The target is a YDG domain-containing protein from Diabrotica.

Target sequence: MRFKSRYQLSAAGVHRPLLNFVHAGRDESAFSIILQGNNKMDCGDEFFYVCDDMYKKARARYEAEGNKGMITVALTGNNLALARSCYAELNPRGAQSAQDWQAGLPVRVVRCPHKKQESTVSPNDGYRYDGIYKVVSYTVDVSEGFPVYSFFLRRDDPEPAPWHENGIEYNVIVSILNSQ

Starting binder, a nanobody numbered sequentially along its chain: EVQLLESGGGLVQAGDSLRLSCAASGRDVGMNAMGWFRQAPGKEREFVAAITAVLGNTYYADSVKGRFTISRDNAKNTVYLQMNSLKPEDTAIYYCAASPVFDFERYYSESSFDYWGQGTQVTVSS

Predicted structure:
């Protein structure tokens, strides 16, 4: 299902925030995310996700404080919400659900294009609801002196995705893959 | 579950270069951080290098920094260790390792890696 705007997406209840790319309730897991087309690690059924707003906030604080002290590793904000969706005890050093990944909390995934389109499965325009995913694992690395969380998500939805053989956009996606 | 197969080991002289390869297969291969460890005779296994899945950051043991380079080719699911200016002290069995979870403060510990290859022997004669 496609939506032309963030307003239509919100009104349908698929992703309620009008600005934020992650929707989570207070002290709850992530309900939905928007995955932009500039994600080169997006394989459709599986992808890595980094919360851009959390990264920008951490970078701004780091620059304002003049690179003082040791890096503090903590799950907060949208990183904490996504970590709660993983079927594992919360761990600021990362965690994995391993074989039990399907027991994680559901995350609605919406894809949209980006000016720098790098994903082969993202739509050319609008917002496309691509089904339920689960957070399989998350890990922590460092960029420019501050921690960066990455979340690995895998699709767990009975409906075919647009890029599956029975999917509505299969022929378009196969054409893109063959031109590479 | 990830399977790892190292290759490229052998006997070389001090000062030579050698490139190790680690072919990875199985489910979720692309999500794993990858590393190299080594074990000299009578010694404990020690960290050599690691490369992360998302950011592509590289980490090196002090003893190899500047001489060894880790890289990965995601299209081939293969990780390389380019070893230059080899020394007799580099003689060891080199193991490829992988983990879906990476911690930039604990990457040097073998307990941080879940999957291991069988190893490939590198022998550096003087």
């Amino acid at each position: 299902m496609r939506f032309k705007s963030r307003y239509q997406l919100s009104a349908a209840g698929v992703h309620r925030p009008l600005l934020n790319f992650v929707h989570a309730g207070r002290d709850e897991s992530a309900f939905s995310i928007i995955l932009q087309g500039n994600n080169k690690m997006d394989c459709g059924d599986e992808f890595f996700y980094v919360c851009d707003d959390m990264y920008k906030k951490a970078r701004a604080r780091y620059e304002a404080e003049g690179n003082k002290g040791m890096i503090t590793v903590a799950l907060t904000g949208n990183n904490l919400a996504l970590a709660r969706s993983c079927y594992a005890e919360l761990n600021p050093r990362g965690a994995q659900s391993a074989q039990d990944w399907q027991a994680g909390l559901p995350v609605r995934v919406v894809r949209c294009p980006h000016k720098k389109q790098e994903s082969t499965v993202s739509p050319n325009d609008g917002y496309r609801y691509d089904g339920i995913y689960k957070v399989v694992s998350y890990t922590v690395d460092v960029s420019e002196g501050f921690p960066v969380y990455s979340f690995f998500l895998r699709r767990d939805d009975p409906e075919p995705a647009p890029w599956h053989e029975n999917g509505i956009e299969y022929n378009v996606i196969v054409s893109i893959l063959n031109s590479q | 579950e990830v399977q790892l197969l190292e290759s490229g080991g052998g006997l070389v002289q001090a000062g030579d270069s050698l490139r190790l390869s680690c072919a990875a297969s199985g489910r979720d291969v692309g999500m794993n951080a990858m590393g190299w460890f080594r074990q000299a005779p009578g010694k404990e296994r020690e960290f050599v290098a690691a490369i992360t899945a998302v950011l592509g950051n590289t980490y090196y043991a002090d003893s190899v920094k500047g001489r060894f380079t880790i890289s990965r080719d995601n299209a081939k699911n293969t990780v390389y260790l380019q070893m230059n200016s080899l020394k007799p002290e580099d003689t060891a069995i080199y193991y490829c390792a992988a983990s879906p979870v990476f911690d930039f403060e604990r990457y040097y510990s073998e307990s941080s890696f879940d999957y291991w290859g069988q190893g490939t022997q590198v022998t550096v004669s003087s």

All structures and binding outcomes here are computed predictions, not measurements.

Trial 1. What happens on changing the binder's aspartate 103 to glutamate? In CDR3, Asp103 lies against target Arg93 and forms a salt bridge with it.

Prediction: The variant is far less likely to bind, by the model, and cannot be placed reliably on the target. The charge is the same, so the extra methylene group probably fits this site poorly.

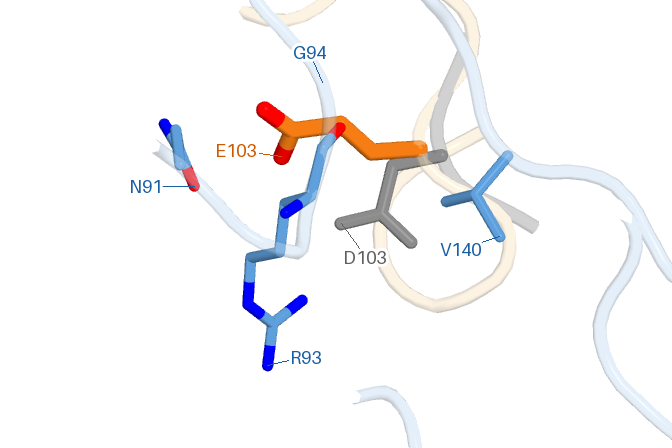
Aspartate 103 to glutamate, overlaid on the earlier pose near target Arg93 and Gly94, with the old side chain gray, the new one orange and target residues blue. Each close-up shows one of several predicted models, with close polar atoms joined by dashes; the description keeps to bonds found in a majority of the models.

Trial 2. What about glycine 30 to serine with arginine 106 to asparagine? Gly30 in CDR1 grazes target Met41 and Phe48, while Arg106 in CDR3 rests against target Arg93 despite their shared positive charge.

Prediction: Predicted affinity is much lower, and no dependable pose emerges. Serine may restrict a loop that needs glycine's flexibility, but either change could be responsible.

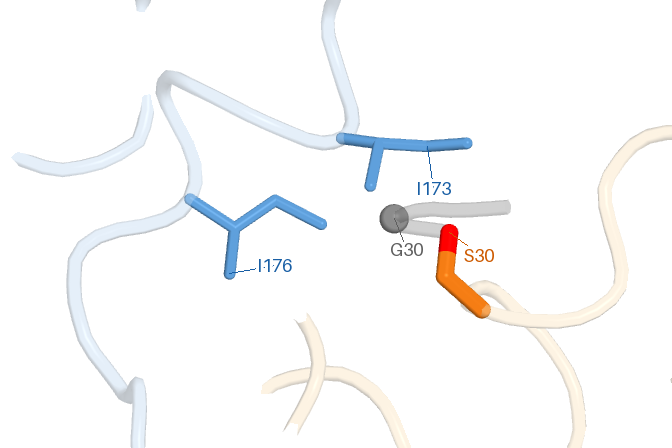
Glycine 30 to serine, with target Ile173 and Ile176.

Trial 3. How does the binder fare with methionine 31 to tyrosine, leucine 55 to phenylalanine and phenylalanine 104 to tyrosine? Met31 in CDR1 touches target Phe48 and Phe152, and Leu55 in CDR2 touches target Asp141. Phe104 in CDR3 contacts target Ile71, Val73 and Val140 through Val142, with a backbone hydrogen bond to Val140.

Prediction: This design is predicted to bind better and becomes the running best, carrying all three changes forward. Tyr31 keeps both target phenylalanines and adds Glu46. Phe55 spreads over target Asp141, Val142, Ser143 and Val148, and its backbone bonds to Asp141. Tyr104 settles against target Met70, Val140 and Pro147, although it and the binder's Phe102 lose their backbone bonds to Val140. Broader aromatic coverage of the target's strands may explain the gain, but no single change can be credited.

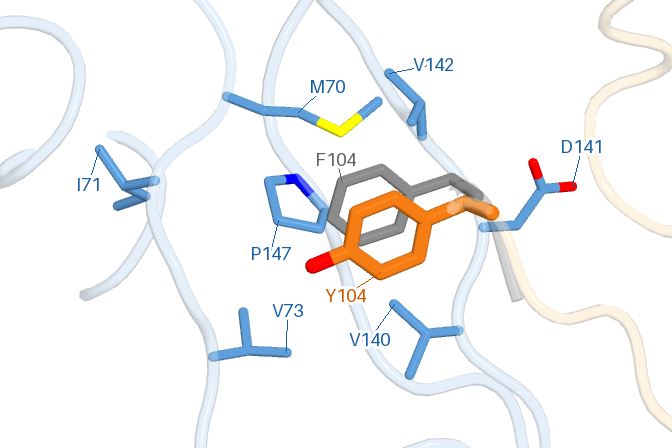
Phenylalanine 104 to tyrosine, among target Met70, Ile71, Val73, Val140 and Pro147.

Trial 4. What follows from valine 54 to arginine, valine 101 to glutamine and aspartate 103 to glutamine? Val54 in CDR2 sits against target Phe48 and Ser150, Val101 in CDR3 lines the target's Gly94–Gln96 loop, and Asp103 pairs with target Arg93.

Prediction: The combination is computed to be strongly unfavorable, with no reliable pose. It puts long polar side chains at two compact nonpolar contacts and removes a salt bridge's negative partner, any of which could do harm.

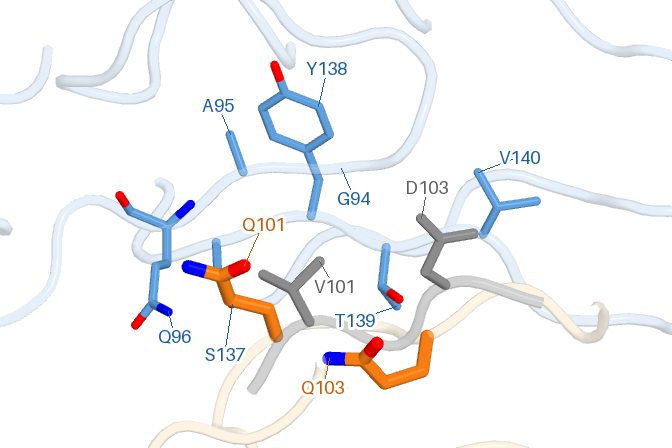
Valine 101 to glutamine and aspartate 103 to glutamine, overlaid on the earlier pose near target Gly94–Gln96 and Ser137–Val140.

Trial 5. What is the effect of valine 101 to alanine with arginine 106 to tyrosine? Val101 contacts target Gly94, Ala95 and Gln96, and Arg106 lies against target Arg93.

Prediction: The variant is expected to be a much weaker binder. Ala101 no longer reaches target Gln96, and the binder's Ala53 leaves target Phe48. Yet Tyr106 hydrogen bonds to target Arg93, and the two backbone bonds to target Val140 return. Lost nonpolar contact may contribute, but the contacts hardly explain so large a drop.

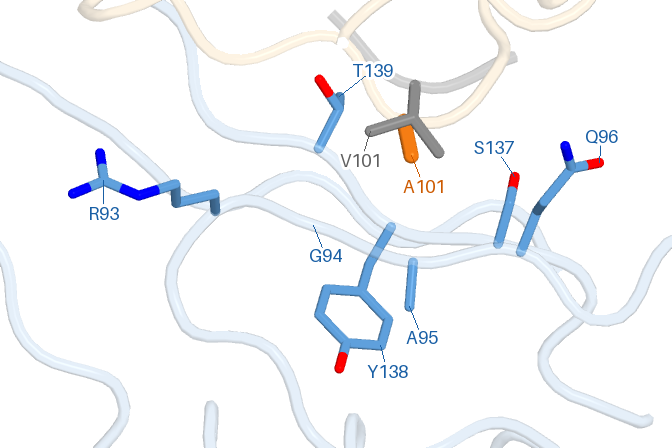
Valine 101 to alanine, beside target Gly94, Ala95 and Gln96.

Trial 6. What does asparagine 32 to histidine do? This CDR1 residue has no persistent contact with the target.

Prediction: Predicted affinity is higher, and His32 joins the running best. It makes no lasting contact either. Elsewhere, Val54 gains contact with target Asp141 and Tyr104 loses target Pro147. The benefit may be indirect, through loop shape, though the contacts leave the cause open.

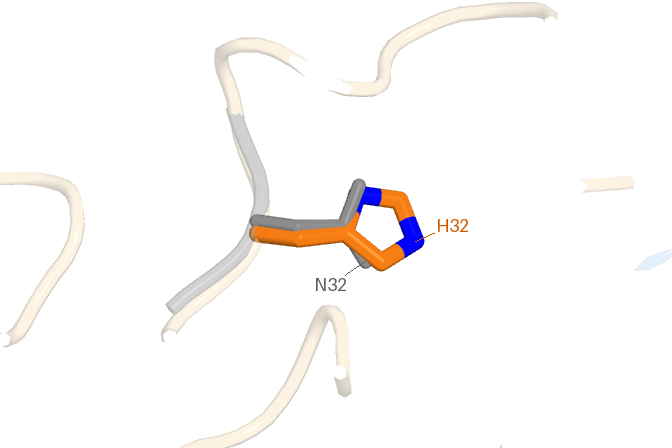
Asparagine 32 to histidine, with no target residue close enough to be drawn.

Trial 7. How about alanine 53 to glycine? In CDR2, Ala53 rests against target Phe48.

Prediction: The variant is predicted to bind worse. Gly53 has no stable contact, Tyr31 loses target Glu46 and Val54 loses target Asp141, although Arg106 regains contact with target Arg93. Alanine's methyl group probably fills a small space by the aromatic ring, and glycine may also loosen the loop.

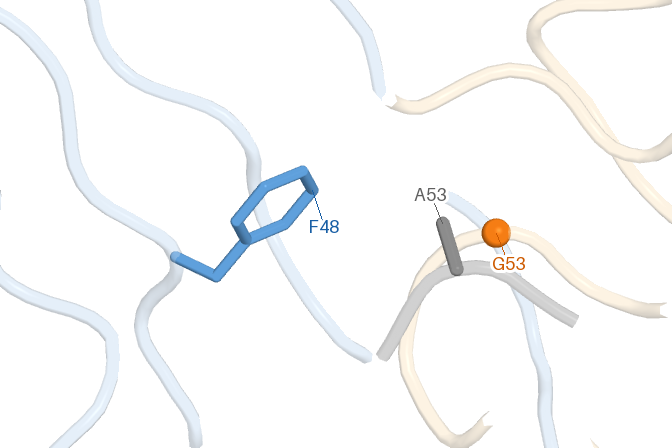
Alanine 53 to glycine, next to target Phe48.

Trial 8. What comes of tyrosine 31 to glycine, threonine 52 to valine and phenylalanine 102 to aspartate? Tyr31 covers target Glu46, Phe47, Phe48 and Phe152 and hydrogen bonds to the Glu46 backbone. Thr52 in CDR2 hydrogen bonds to target Asp141, and the backbone of Phe102 in CDR3 bonds to target Thr139.

Prediction: By the model, binding is far less likely, and the pose is uncertain. Two aromatic rings disappear along with a hydroxyl that suits the target's carboxylate, so the damage could arise in any of the three loops.

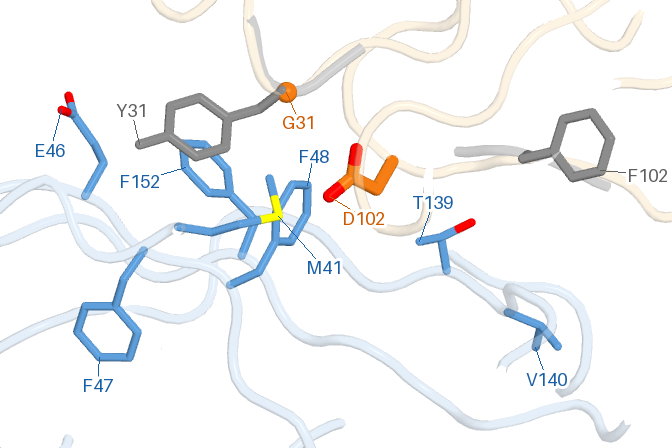
Tyrosine 31 to glycine and phenylalanine 102 to aspartate, overlaid on the earlier pose near target Phe48, Phe152, Thr139 and Val140.

Trial 9. Where do asparagine 57 to arginine and tyrosine 59 to glutamine lead? In CDR2, Asn57 hydrogen bonds to target Asp141 and the Val142 backbone, while Tyr59 only brushes target Met70 and Val142.

Prediction: The pair is computed to be very unfavorable. Arg57 touches target Val142 but loses both hydrogen bonds and forms no salt bridge with Asp141. Gln59 makes no lasting contact. The short amide probably fits a geometry that arginine cannot, though the change at 59 may share the blame.

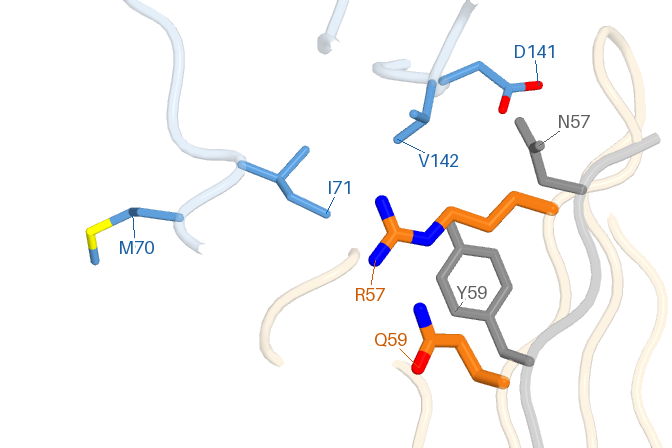
Asparagine 57 to arginine and tyrosine 59 to glutamine, near target Met70, Asp141 and Val142.

Trial 10. What if the change is arginine 27 to leucine? Arg27 in CDR1 lies against target Arg154, bringing two positive charges together.

Prediction: This variant is expected to be a weaker binder. Leu27 makes no persistent contact, and neighboring Asp28 loses both its salt bridge to target Arg154 and its contact with target Phe152. Arg27 seems to help position this stretch of loop, outweighing any repulsion.

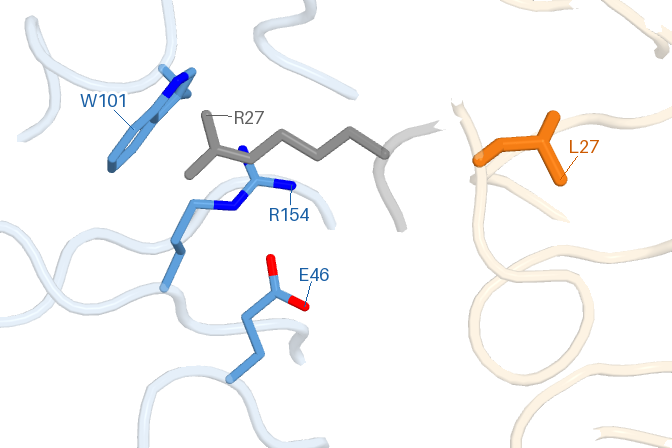
Arginine 27 to leucine, with target Glu46, Trp101 and Arg154.

Trial 11. How do aspartate 28 to serine and proline 100 to glutamate play out? Asp28 pairs with target Arg154 and touches target Phe152, but sits near the target's similarly charged Glu46. Pro100 in CDR3 contacts target Gln96.

Prediction: Predicted affinity is lower. Ser28 hydrogen bonds to target Glu46 and, through its backbone, to Arg154, while Glu100 still touches Gln96. His32 gains target contacts, but Arg27 loses target Arg154 and Tyr31 loses target Glu46 and Phe48. The new bonds may not repay the missing salt bridge, and losing proline's rigidity could also matter.

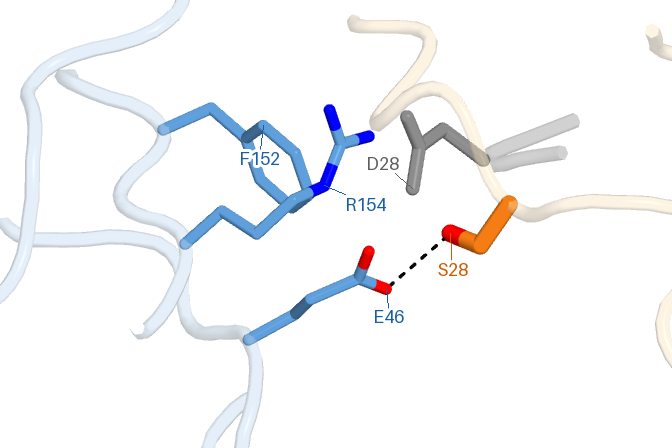
Aspartate 28 to serine, with target Glu46, Phe152 and Arg154.

Trial 12. What results from tyrosine 31 to phenylalanine with tyrosine 104 to tryptophan? Tyr31 bonds to the target's Glu46 backbone and covers Glu46 through Phe48 and Phe152. Tyr104 touches target Met70, Val73 and Val140.

Prediction: Predicted affinity is essentially unchanged, and the running best keeps both tyrosines. Phe31 loses the hydrogen bond but adds target Met41 and Cys43, whereas Trp104 retains only target Val73. Both sites may tolerate different rings, or a gain at one may offset a loss at the other.

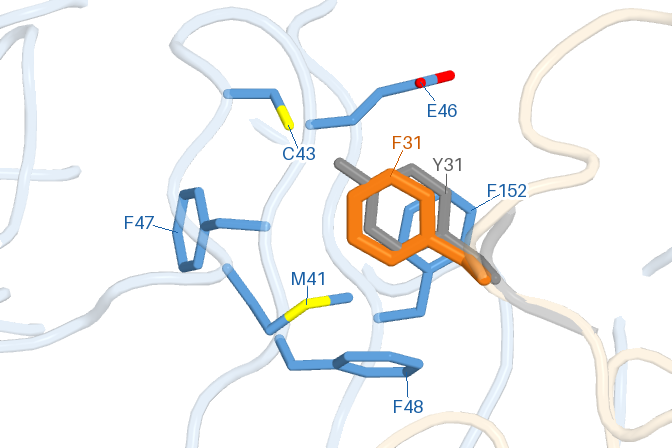
Tyrosine 31 to phenylalanine, among target Met41, Cys43, Glu46, Phe48 and Phe152.

Trial 13. What about valine 54 to isoleucine, aspartate 103 to glutamate and arginine 106 to lysine? Val54 contacts target Phe48, Asp141 and Ser150. Asp103 forms its salt bridge with target Arg93, and Arg106 is nearby.

Prediction: The design is predicted to bind much worse. Ile54 loses target Asp141, as does the backbone bond from Phe55. Lys106 remains near target Arg93, and Glu103 keeps the salt bridge but not the close packing. Glutamate is the leading suspect, since it was highly unfavorable alone in trial 1.

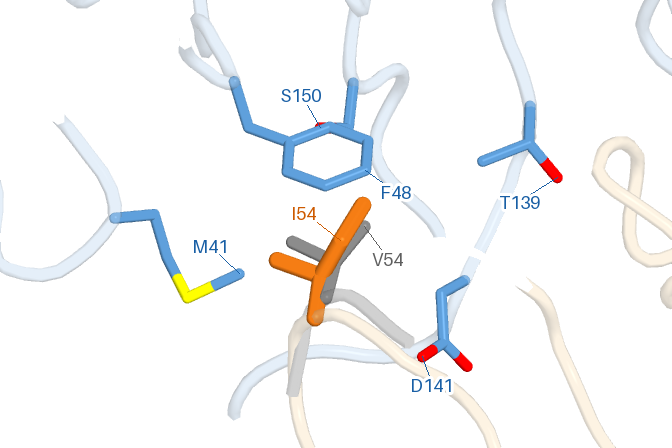
Valine 54 to isoleucine, near target Phe48, Asp141 and Ser150.

Trial 14. How does the binder respond to alanine 53 to leucine, phenylalanine 102 to tyrosine and glutamate 105 to aspartate? Ala53 touches target Phe48, the Phe102 backbone bonds to target Thr139, and Glu105 in CDR3 rests on target Arg93.

Prediction: The variant is less likely to bind, by the model. Tyr102 keeps the backbone bond and Asp105 forms a salt bridge with target Arg93, but Leu53 leaves Phe48 and only skims target Met41. The binder shifts, breaking Asp28's salt bridge to target Arg154. Leucine may be too bulky here, though its effect is not isolated.

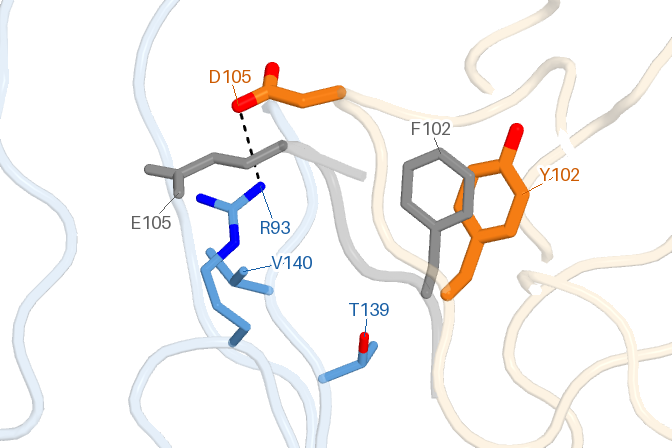
Phenylalanine 102 to tyrosine and glutamate 105 to aspartate, with target Arg93, Thr139 and Val140.

Trial 15. What happens with valine 54 to isoleucine, tyrosine 59 to leucine and arginine 106 to leucine? Val54 touches target Phe48, Asp141 and Ser150, Tyr59 grazes target Met70 and Val142, and Arg106 is near target Arg93.

Prediction: These changes are computed to be unfavorable. Ile54 keeps valine's partners and adds a backbone bond to target Asp141, and Tyr104 gains target Asp141 and Val142. Leu59 has no lasting contact, and Leu106 scarcely reaches Arg93. The contacts offer no clear explanation for the decline.

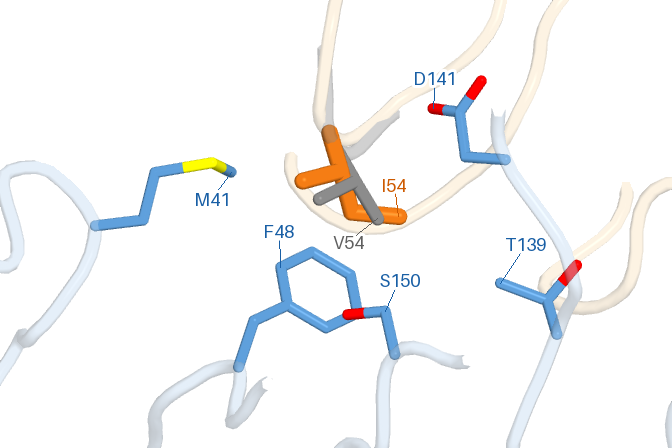
Valine 54 to isoleucine, with target Met41, Phe48, Asp141 and Ser150.

Trial 16. What is the effect of alanine 33 to serine with valine 54 to proline? Ala33 in CDR1 has no persistent target contact, while Val54 meets target Phe48, Asp141 and Ser150.

Prediction: This design is expected to be a stronger binder, and both changes enter the running best. Pro54 keeps those partners and adds target Met41, while Ser33 stays clear of the target. Arg27 gains target Trp101, Tyr31 trades target Glu46 for Val136 and Ser137, and Asp28 moves away from the repelling Glu46 and from Phe152. Proline may hold CDR2 in a fitting shape, but serine could contribute indirectly.

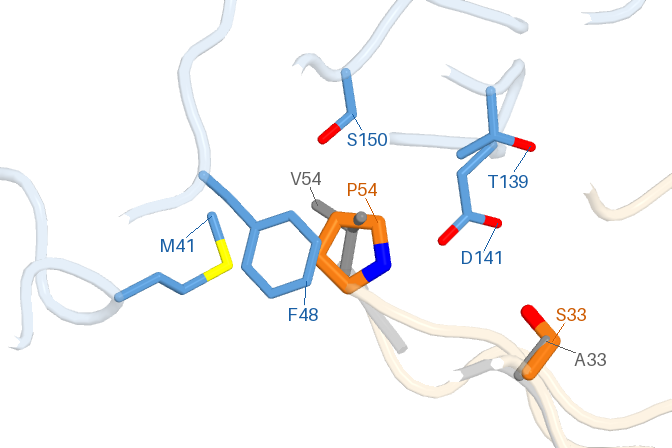
Valine 54 to proline and alanine 33 to serine, near target Met41, Phe48, Asp141 and Ser150.

Trial 17. What does phenylalanine 55 to asparagine do? Phe55 covers target Met41, Asp141, Val142, Ser143 and Val148, and its backbone bonds to Asp141.

Prediction: The variant is predicted to bind worse. Asn55 holds on to target Asp141 and adds a hydrogen bond to the Val142 backbone, but loses Met41, Ser143 and Val148. The previous trial's new contacts from Arg27 and Tyr31 also vanish. One extra bond apparently cannot replace a ring covering this partly nonpolar patch.

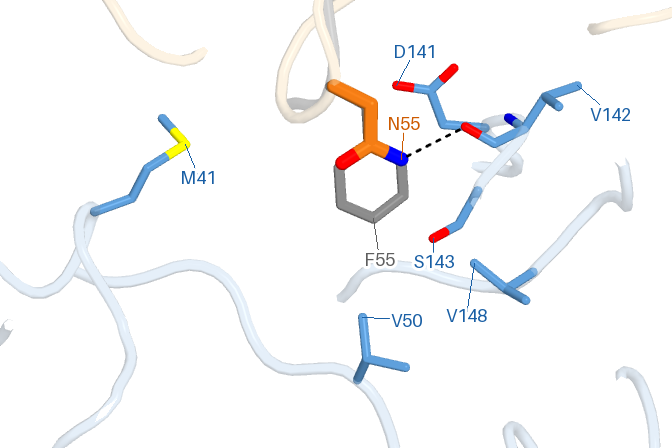
Phenylalanine 55 to asparagine, with target Met41, Asp141, Val142, Ser143 and Val148.

The overall best is the design from trial 16, which carries Tyr31, His32, Ser33, Pro54, Phe55 and Tyr104. It has a confidently modelled interface and is predicted to bind far better than the starting nanobody.

Final sequence: EVQLLESGGGLVQAGDSLRLSCAASGRDVGYHSMGWFRQAPGKEREFVAAITAPFGNTYYADSVKGRFTISRDNAKNTVYLQMNSLKPEDTAIYYCAASPVFDYERYYSESSFDYWGQGTQVTVSS

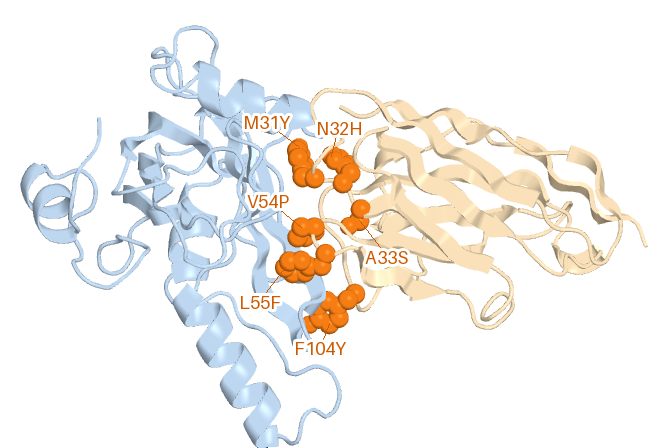
The whole final complex, with the target pale blue, the binder pale orange and side chains that differ from the start as orange spheres.

The predictions favor aromatic rings at binder position 31, against target Phe48 and Phe152, and at 55, against target Met41, Val142 and Val148. The best design has another at 104, by target Met70, Val140 and Pro147, though its role was never isolated. Near target Phe48, the predictions favor compact residues: alanine at 53 and proline at 54, the latter tried only with Ser33. Histidine at 32 is favorable without steady target contact.

Short polar side chains appear to suit the target's charges. Binder Thr52 and Asn57 hydrogen bond to target Asp141, Asp103 pairs with target Arg93, and Asp28, apparently supported by Arg27, pairs with target Arg154. Binder Val101 lines target Gly94 and Ala95, while the Phe102 backbone bonds to target Thr139.

The predictions argue against lengthening Asp103, trimming Ala53 to glycine or trading the ring at 55 for a small amide. They also caution against removing an arginine merely because it faces another: leucine at 27 is unfavorable, as is every combination that replaces Arg106. On this target, an added hydrogen bond or salt bridge does not by itself raise predicted affinity.